Edits to an antibody against a helix-turn-helix transcriptional regulator

The target was a helix-turn-helix transcriptional regulator from Levilactobacillus brevis.

Target sequence: MELAEIIGENLRVLMAISKIRVGELSTKSGISRNTITTLRKGKFKMIQTKSLQRLADCLNVTVAQLVTPFKEE

Starting antibody Fv, numbered sequentially along each chain: VH: QVQLKQSGPGLVQPSQSLSITCTVSGFSETDYRIHWVRQSPGKGLEWLGVIRKSGKGIYNTPFTSRLSINKDNSKSQVFFKMNSLQSNDTAIYYCARFGRRGDEKRTYWGQGTLVTVSA VL: DILLTQSPVILSVSPGERVSFSCRASQSVFFRVHWYQQRTNGSPRLLIKYINLLADGIPSRFSGSGSGTDFTLSINSVESEDIADYYCQQGYSSPWTFGAGTKLELK

In silico complex, binder last:
Amino acid sequence: MELAEIIGENLRVLMAISKIRVGELSTKSGISRNTITTLRKGKFKMIQTKSLQRLADCLNVTVAQLVTPFKEE
Amino acid sequence: QVQLKQSGPGLVQPSQSLSITCTVSGFSETDYRIHWVRQSPGKGLEWLGVIRKSGKGIYNTPFTSRLSINKDNSKSQVFFKMNSLQSNDTAIYYCARFGRRGDEKRTYWGQGTLVTVSA
Amino acid sequence: DILLTQSPVILSVSPGERVSFSCRASQSVFFRVHWYQQRTNGSPRLLIKYINLLADGIPSRFSGSGSGTDFTLSINSVESEDIADYYCQQGYSSPWTFGAGTKLELK
Repeated sequence: MELAEIIGENLRVLMAISKIRVGELSTKSGISRNTITTLRKGKFKMIQTKSLQRLADCLNVTVAQLVTPFKEE
Repeated sequence: QVQLKQSGPGLVQPSQSLSITCTVSGFSETDYRIHWVRQSPGKGLEWLGVIRKSGKGIYNTPFTSRLSINKDNSKSQVFFKMNSLQSNDTAIYYCARFGRRGDEKRTYWGQGTLVTVSA
Repeated sequence: DILLTQSPVILSVSPGERVSFSCRASQSVFFRVHWYQQRTNGSPRLLIKYINLLADGIPSRFSGSGSGTDFTLSINSVESEDIADYYCQQGYSSPWTFGAGTKLELK
């Protein structure tokens, strides 16, 4: 599983667990709604390290947790 | 729509082999992993292994020497075989499909196969 | 292997009461904890995925909470159809492991 897919899946699940929608996450993180939507799809080719840190902070996780792969593969 | 149906014997003599077939309908088995879980009075629910999309089986460590999981995609069947059964292998054996994607909130379980290993 | 310890072993409650099931992991499993219901003679049924996400078709009286190593399943008003065994399961680390279960019974 590629890193983008891992990040996208974790982002979708963490947003669901925390009940935070794209608009709210955009406001809190300073990342555009379009960028968050693209990241959630898990098909992007690059992401700024600053964006990873902002997402992790807003979701109350570490960057390491955000990139932790799904284990059942 | 999605169904996992199990077949196989219910009574097994000590040291014999157990074979269970899990027939999958309602989705392509090649796109999903099929897991095996057993439930016994002594150890409760116990994960046994999984067959991957590639056809590779991954087994829980205590079972690696006597368990094999295989599949036939043309028949939508997954085959569970465990050798050298003893009385403590008496359990209900399930095949199951767990959601692979993080937002998938369904699981599918076979009806279970009660396996009794006579003492 | 990650040990999941469920408590209590048996819960006896009256219909309409709130009940909670405890699951404690021997190490952090992040958000990868799931809850299953098993009625007598039935296969396990997913109730909650990822701590607190209700599975498809599960009534809203079921809820989950927790983080890291401590997780709780709750039923806010127990109904007679809720008589079952309840299991937590971790999907964080191989091998996947289950708790020993909590039996819910009505007084």

All structures and binding outcomes here are predictions, with no experimental measurements behind them.

Trial 1 combined heavy-chain G99H with light-chain F31A and was predicted to impair binding severely. Light-chain Phe31, in CDR-L1, had rested against Val13, Leu14 and Ile17, a hydrophobic patch on a target helix, while heavy-chain Gly99, in CDR-H3, had no lasting contact. The variant could not be placed reliably on the target. Alanine probably left the patch uncovered, though histidine could also have disturbed its loop. Both edits were dropped.

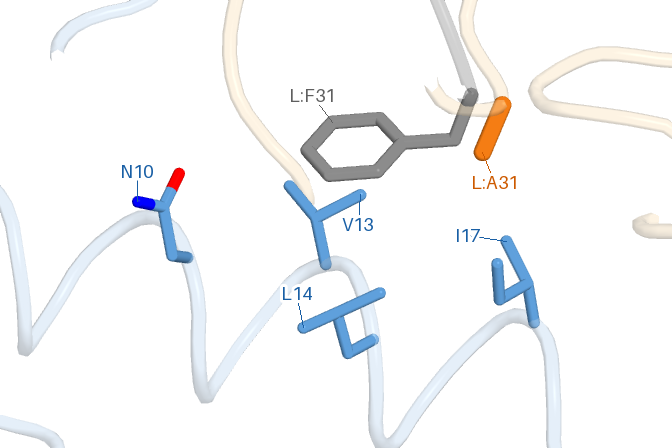
Light-chain F31A near target Val13, Leu14 and Ile17, with the old side chain in gray, the new one in orange and target residues in blue. Throughout, dashed lines are the polar contacts of just the one model drawn; a bond that most other predictions lack is treated as absent in the text.

Trial 2 paired light-chain F31G and G91P, and it scored far below the starting design. Again no trustworthy complex emerged. Glycine removed the ring from the hydrophobic patch, while proline restricted the CDR-L3 backbone at a position without persistent target contact. The shared loss of light-chain Phe31 made it a suspect in both trials, but neither isolated it. The starting design was retained.

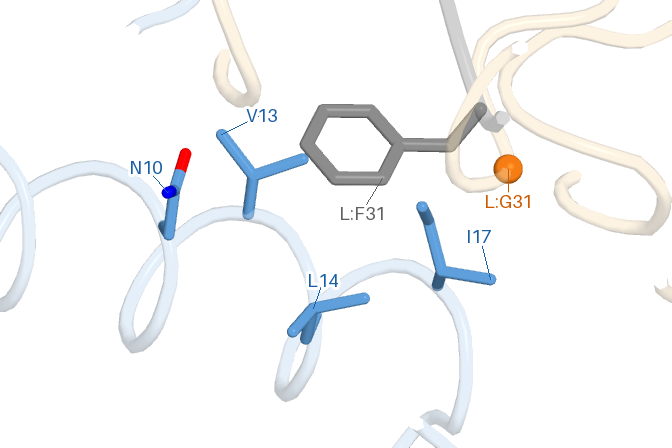
Light-chain F31G beside target Asn10, Val13, Leu14 and Ile17.

In trial 3, heavy-chain G102S with light-chain W96T was predicted to improve binding. In CDR-H3, Gly102 had only grazed target Glu9 and Val13, whereas serine hydrogen-bonded to Glu9 through both side chain and backbone. In CDR-L3, threonine gave up the tryptophan's contact with target Glu72. Heavy-chain Trp47 replaced Arg100 in nestling against Glu73, the target's last residue. The new hydrogen bonds may have helped, but the edits were not separated. Both were carried forward.

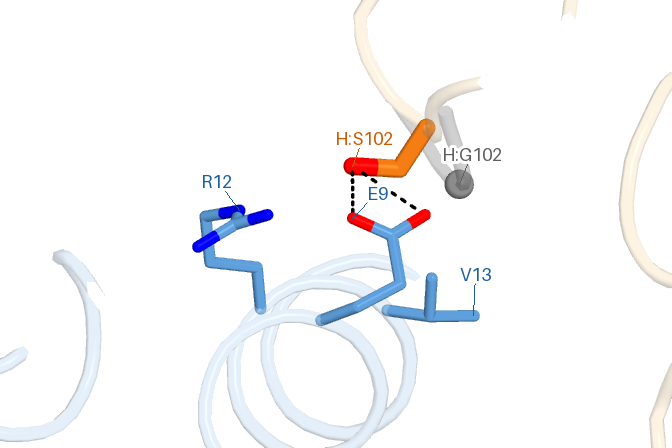
Heavy-chain G102S with target Glu9, Arg12 and Val13.

Trial 4 made the single edit heavy-chain H35R, which came out ahead in the prediction and was kept. In CDR-H1, histidine had lain against target Glu73, yet arginine only brushed it, so direct contacts did not explain the gain. A positive charge near the target's acidic tail was one plausible reason.

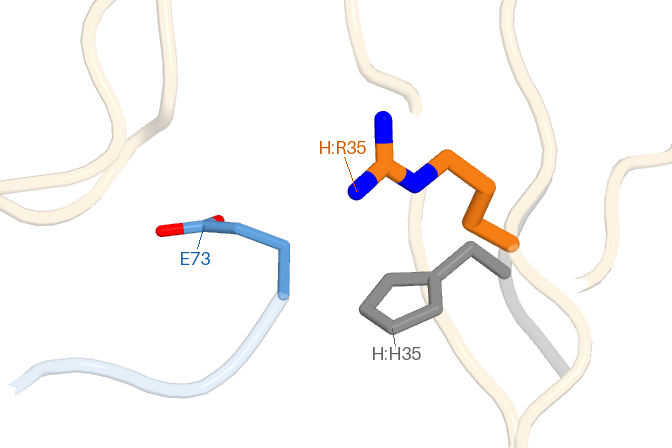
Heavy-chain H35R next to target Glu73.

Trial 5, light-chain R32D, scored about level with the best design so far. The CDR-L1 arginine had leaned on target Phe70, and aspartate found no stable partner. Light-chain Phe30 and Phe31 also lost touch with target Leu14 and Asn10, respectively. Tolerance of a charge reversal suggested that this arginine contributed little at that stage. The edit was not adopted.

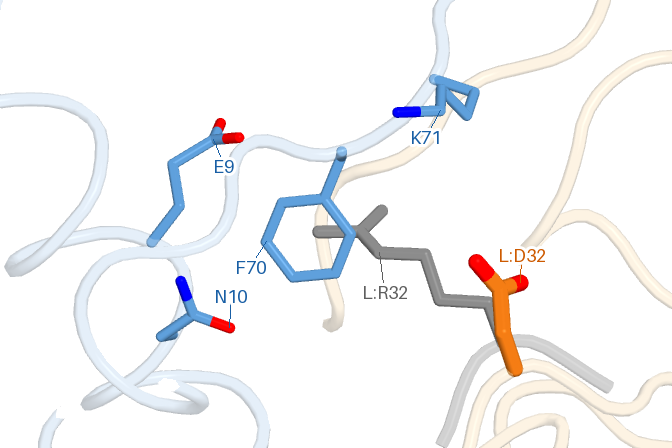
Light-chain R32D near target Glu9, Asn10 and Phe70.

For trial 6, light-chain R32K and L53M together were expected to hurt binding badly. Lysine preserved the contact with target Phe70 and added a hydrogen bond to the backbone of target Pro69, and light-chain Tyr50 also reached Phe70. In CDR-L2, however, Leu53 had covered target Ala16 and Ile17, while methionine met only Ala16. Since position 32 had tolerated aspartate, poorer coverage of Ile17 was the likelier cause, though unproven. Neither edit was kept.

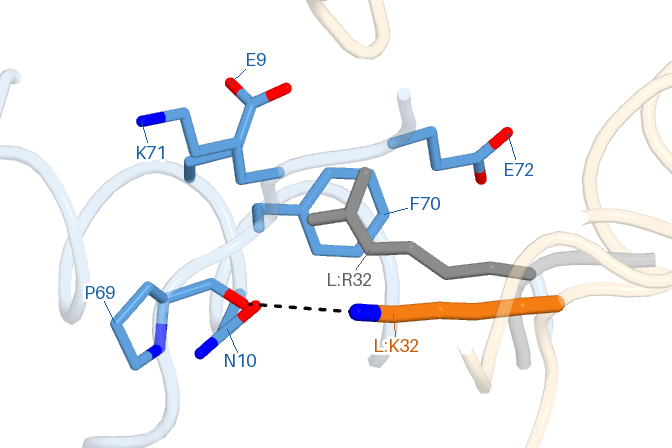
Light-chain R32K with target Pro69 and Phe70.

Trial 7 introduced light-chain Y50E and N52F, both in CDR-L2, and came out far behind in the prediction. Tyr50 had lain over target Val13 and Ile17, and Asn52 had both touched Ile17 and hydrogen-bonded to its backbone. The variant had no dependable binding arrangement. Glutamate would put a charge against a nonpolar surface, and phenylalanine's ring could not supply the hydrogen bond, so either might have been responsible. Both were discarded.

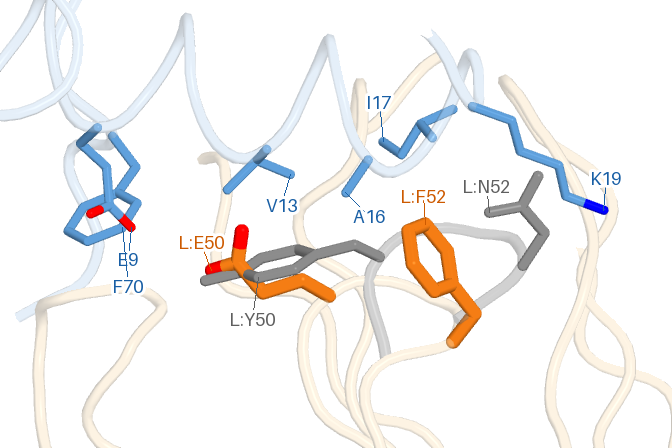
Light-chain Y50E and N52F around target Val13, Ala16 and Ile17.

Trial 8 brought together heavy-chain S102D and light-chain Y92F, and it scored above the best design so far. Aspartate traded serine's hydrogen bond to target Glu9 for a salt bridge with target Arg12, and fitted against Glu9, Arg12 and Val13. That brought like charges close together, although a new salt bridge from light-chain Arg32 to Glu9 may have eased the repulsion. In CDR-L3, Phe92 retained the tyrosine's contact with target Thr68 and gained a backbone hydrogen bond with target Lys71. Both edits went forward, their separate contributions unknown.

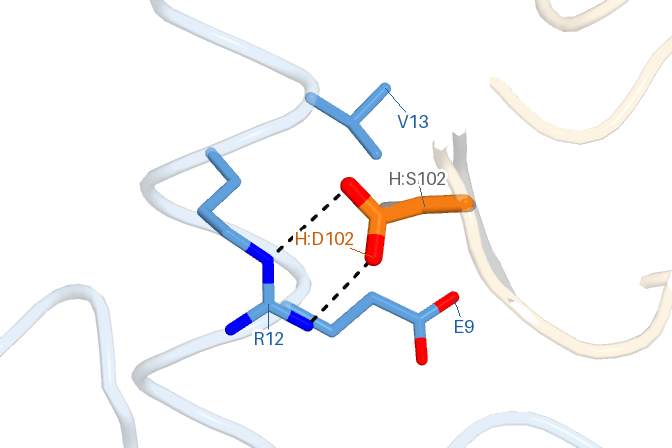
Heavy-chain S102D among target Glu9, Arg12 and Val13.

In trial 9, heavy-chain R35L plus light-chain F30I was predicted to impair binding greatly. By then heavy-chain Arg35 sat against target Glu73 and hydrogen-bonded to its backbone, whereas leucine hardly reached it. In CDR-L1, Phe30 had spanned target Leu14, Val61 and Gln65, but the smaller isoleucine met only Gln65. Either the lost polar grip on the tail or the lost hydrophobic coverage could have accounted for the drop. The pair was set aside.

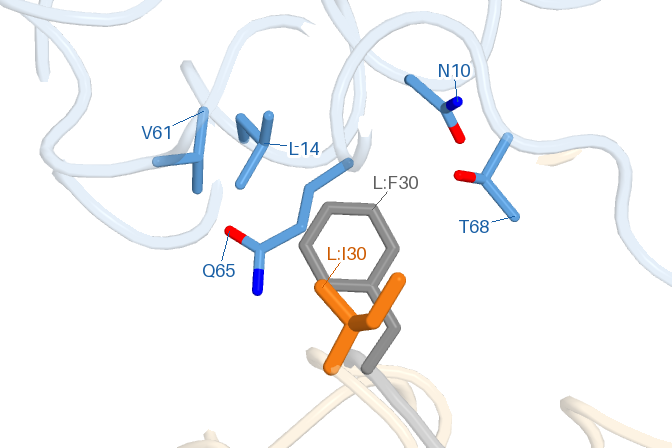
Light-chain F30I facing target Leu14, Val61 and Gln65.

Trial 10 made light-chain S94R and P95I in CDR-L3, a pair expected to help binding. Ser94 had touched target Lys71. Arginine instead lay along target Glu73, forming a salt bridge and a backbone-to-backbone hydrogen bond. Position 95 had no sustained contact before or after, though removing proline may have let the loop adjust.

Elsewhere, heavy-chain Arg33 settled against target Glu73, and heavy-chain Arg100 met target Phe70 and hydrogen-bonded to the backbone of target Glu72. Light-chain Phe92 lost its bond to target Lys71. A firmer hold on the acidic tail was a reasonable explanation, without singling out either edit. Both were carried forward.

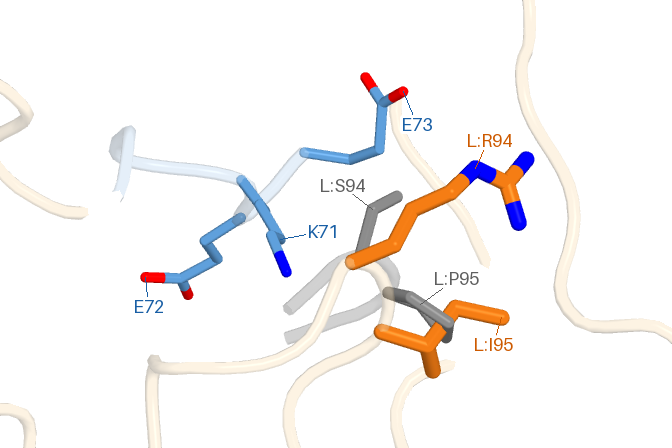
Light-chain S94R and P95I beside target Lys71, Glu72 and Glu73.

Trial 11, light-chain N52Y with T96S, scored far below the best design so far. Tyrosine still touched target Ile17 but lacked asparagine's hydrogen bond to its backbone. Light-chain Thr96 had by then come to rest on target Glu72, which serine scarcely reached. Light-chain Phe92 regained its bond to target Lys71, but heavy-chain Trp47 and Arg100 lost interactions with the tail, and light-chain Phe30 left target Leu14. With both helix and tail affected, the cause remained ambiguous. Neither edit was retained.

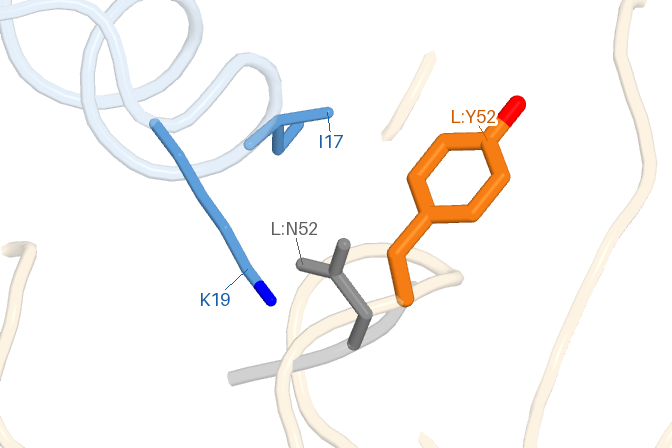
Light-chain N52Y near target Ile17 and Lys19.

Trial 12 combined light-chain R94S and T96K and was expected to hurt binding severely. Serine gave up all of the arginine's interactions with target Glu73 and only skimmed Lys71. Lysine at position 96 touched Glu73 instead of Glu72, while heavy-chain Trp47, Val50 and Ile58 all lost contact with Glu73. The tail appeared to have shifted from its seat, and a new hydrogen bond from light-chain Tyr50 to target Glu9 did not compensate. Both edits were dropped.

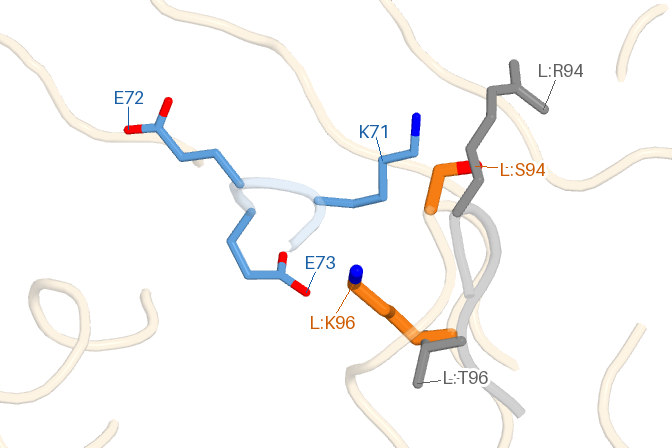
Light-chain R94S and T96K with target Lys71, Glu72 and Glu73.

Trial 13 tested light-chain F30A alone, and it came out behind in the prediction. Where the ring had covered target Leu14, Val61 and Gln65, alanine made only glancing contact with Gln65. Light-chain Gln89 gained a hydrogen bond to target Glu72, but the design still lost ground. This single edit supported a role for hydrophobic bulk at position 30, and phenylalanine stayed.

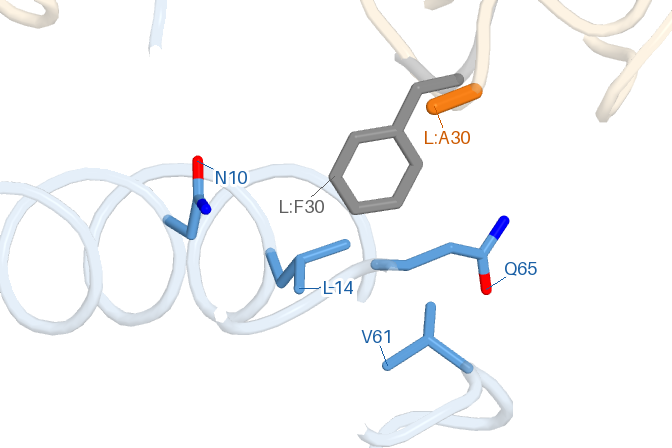
Light-chain F30A opposite target Leu14, Val61 and Gln65.

In trial 14, heavy-chain V50F was predicted to impair binding. Both valine and phenylalanine at this CDR-H2 position touched target Glu73. With the ring present, however, heavy-chain Arg33 lost its contact and salt bridge with Glu73, and the framework residue Trp47 lost its contact too. Light-chain Phe92 recovered its backbone bond to target Lys71, but the larger side chain seemed to crowd the tail away from its other partners. Valine was retained.

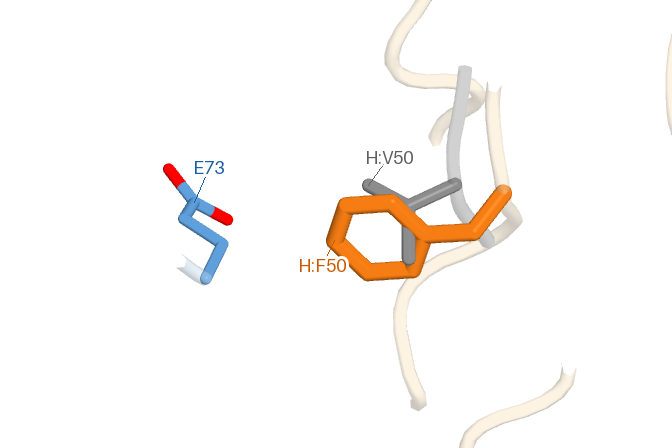
Heavy-chain V50F next to target Glu73.

Trial 15 paired light-chain F30S with F31I and came out far behind the best design so far in the prediction. Between them, the rings had covered target Asn10, Val13, Leu14, Ile17, Val61 and Gln65. Without them, the binder's position became uncertain. Isoleucine was hydrophobic but probably could not replace a broad ring, at least beside a small, polar serine. Both edits were discarded.

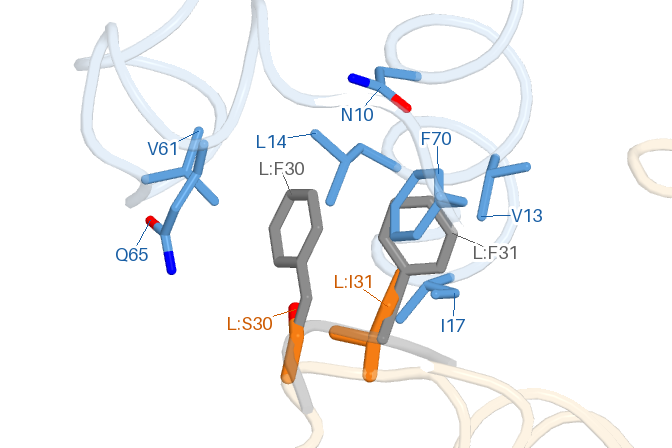
Light-chain F30S and F31I near target Val13, Leu14, Ile17, Val61 and Gln65.

Trial 16, light-chain F92I, was predicted to leave binding essentially unchanged. At this stage Phe92 only brushed target Thr68 and Lys71, and isoleucine brushed just Lys71. Heavy-chain Val50 lost contact with target Glu73 at no evident cost. Position 92 therefore seemed peripheral, and the edit was not taken up.

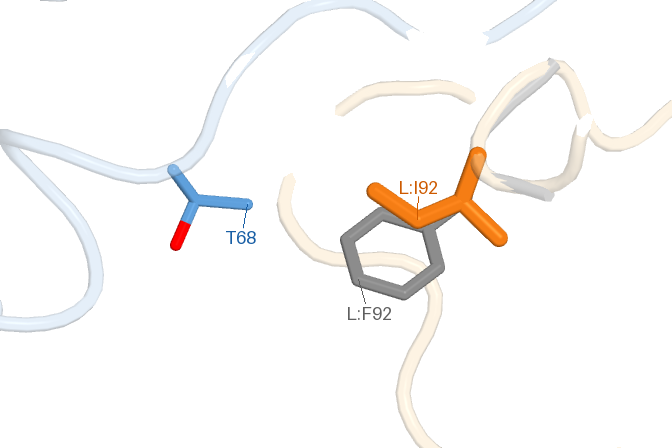
Light-chain F92I beside target Thr68.

For trial 17, heavy-chain V50R scored below the best design so far. Arginine left valine's partner, target Glu73, to form a salt bridge with Glu72, and heavy-chain Asp102 drew against target Arg12. As with phenylalanine here, though, heavy-chain Arg33 and Trp47 lost their hold on Glu73. Two chemically different large residues causing the same losses pointed to limited room, even for a complementary charge. Valine stayed.

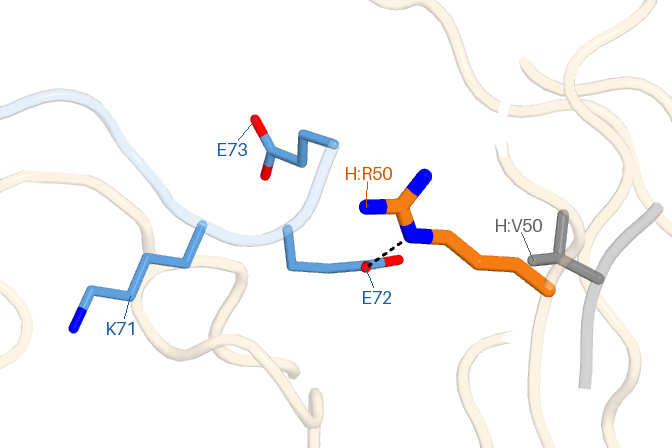
Heavy-chain V50R with target Lys71, Glu72 and Glu73.

In trial 18, light-chain R94S with T96Y was expected to hurt binding badly. Serine again surrendered the hold on target Glu73, and tyrosine exchanged threonine's contact with Glu72 for a faint one with Glu73. Heavy-chain Arg33 gained bonds to both glutamates, but heavy-chain Arg35 and Arg52 lost theirs to Glu73, and heavy-chain Arg100 left target Phe70. As in trial 12, the loss of light-chain Arg94 could not be separated from added bulk at position 96. Neither edit was kept.

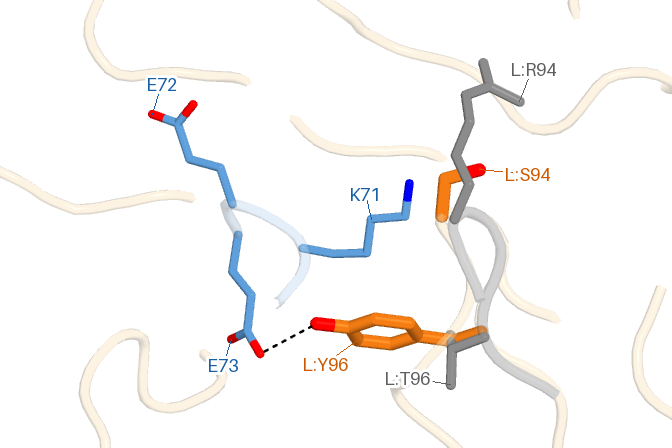
Light-chain R94S and T96Y near target Lys71, Glu72 and Glu73.

The best design overall came from trial 10. Relative to the start, it carried heavy-chain H35R and G102D and light-chain Y92F, S94R, P95I and W96T. It was predicted to bind far better than the starting antibody, with a confidently modelled interface.

Final sequence: VH: QVQLKQSGPGLVQPSQSLSITCTVSGFSETDYRIRWVRQSPGKGLEWLGVIRKSGKGIYNTPFTSRLSINKDNSKSQVFFKMNSLQSNDTAIYYCARFGRRDDEKRTYWGQGTLVTVSA VL: DILLTQSPVILSVSPGERVSFSCRASQSVFFRVHWYQQRTNGSPRLLIKYINLLADGIPSRFSGSGSGTDFTLSINSVESEDIADYYCQQGFSRITTFGAGTKLELK

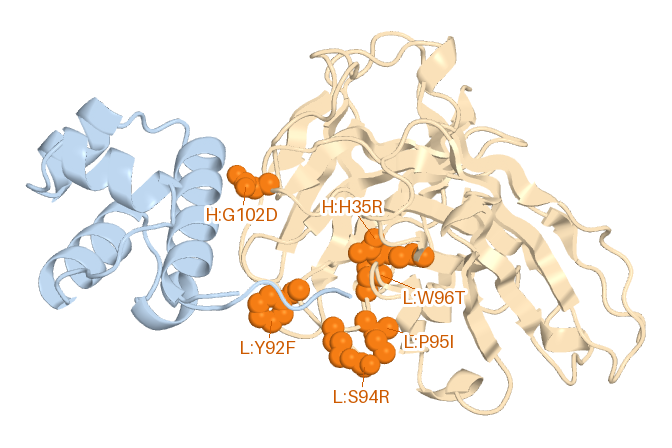
The whole final complex, with the target in pale blue, the binder in pale orange and side chains that differ from the start as orange spheres.

The predictions favored broad hydrophobic coverage of the target surface around Val13, Leu14, Ala16, Ile17 and Val61. Light-chain Phe30, Phe31, Tyr50 and Leu53 supplied it, with Asn52 hydrogen-bonding to the backbone of target Ile17. Only position 30 was tested alone, but every design that changed one of these residues lost ground. Nearby, the favored design placed heavy-chain Asp102 against target Arg12, while light-chain positions 32 and 92 each tolerated a substitution.

At the target's acidic tail, the predictions favored well-placed arginines with room around them. Heavy-chain Arg33, Arg35 and Arg52 and light-chain Arg94 bonded to target Glu73, while heavy-chain Arg100 held target Phe70 and the Glu72 backbone. Heavy-chain Trp47, Val50 and Ile58 and light-chain Thr96 lined the site. The changes to avoid, by these predictions, were shrinking the CDR-L1 rings, replacing the CDR-L2 contacts, removing arginines from around target Glu73, and enlarging heavy-chain position 50 or, less certainly, light-chain position 96.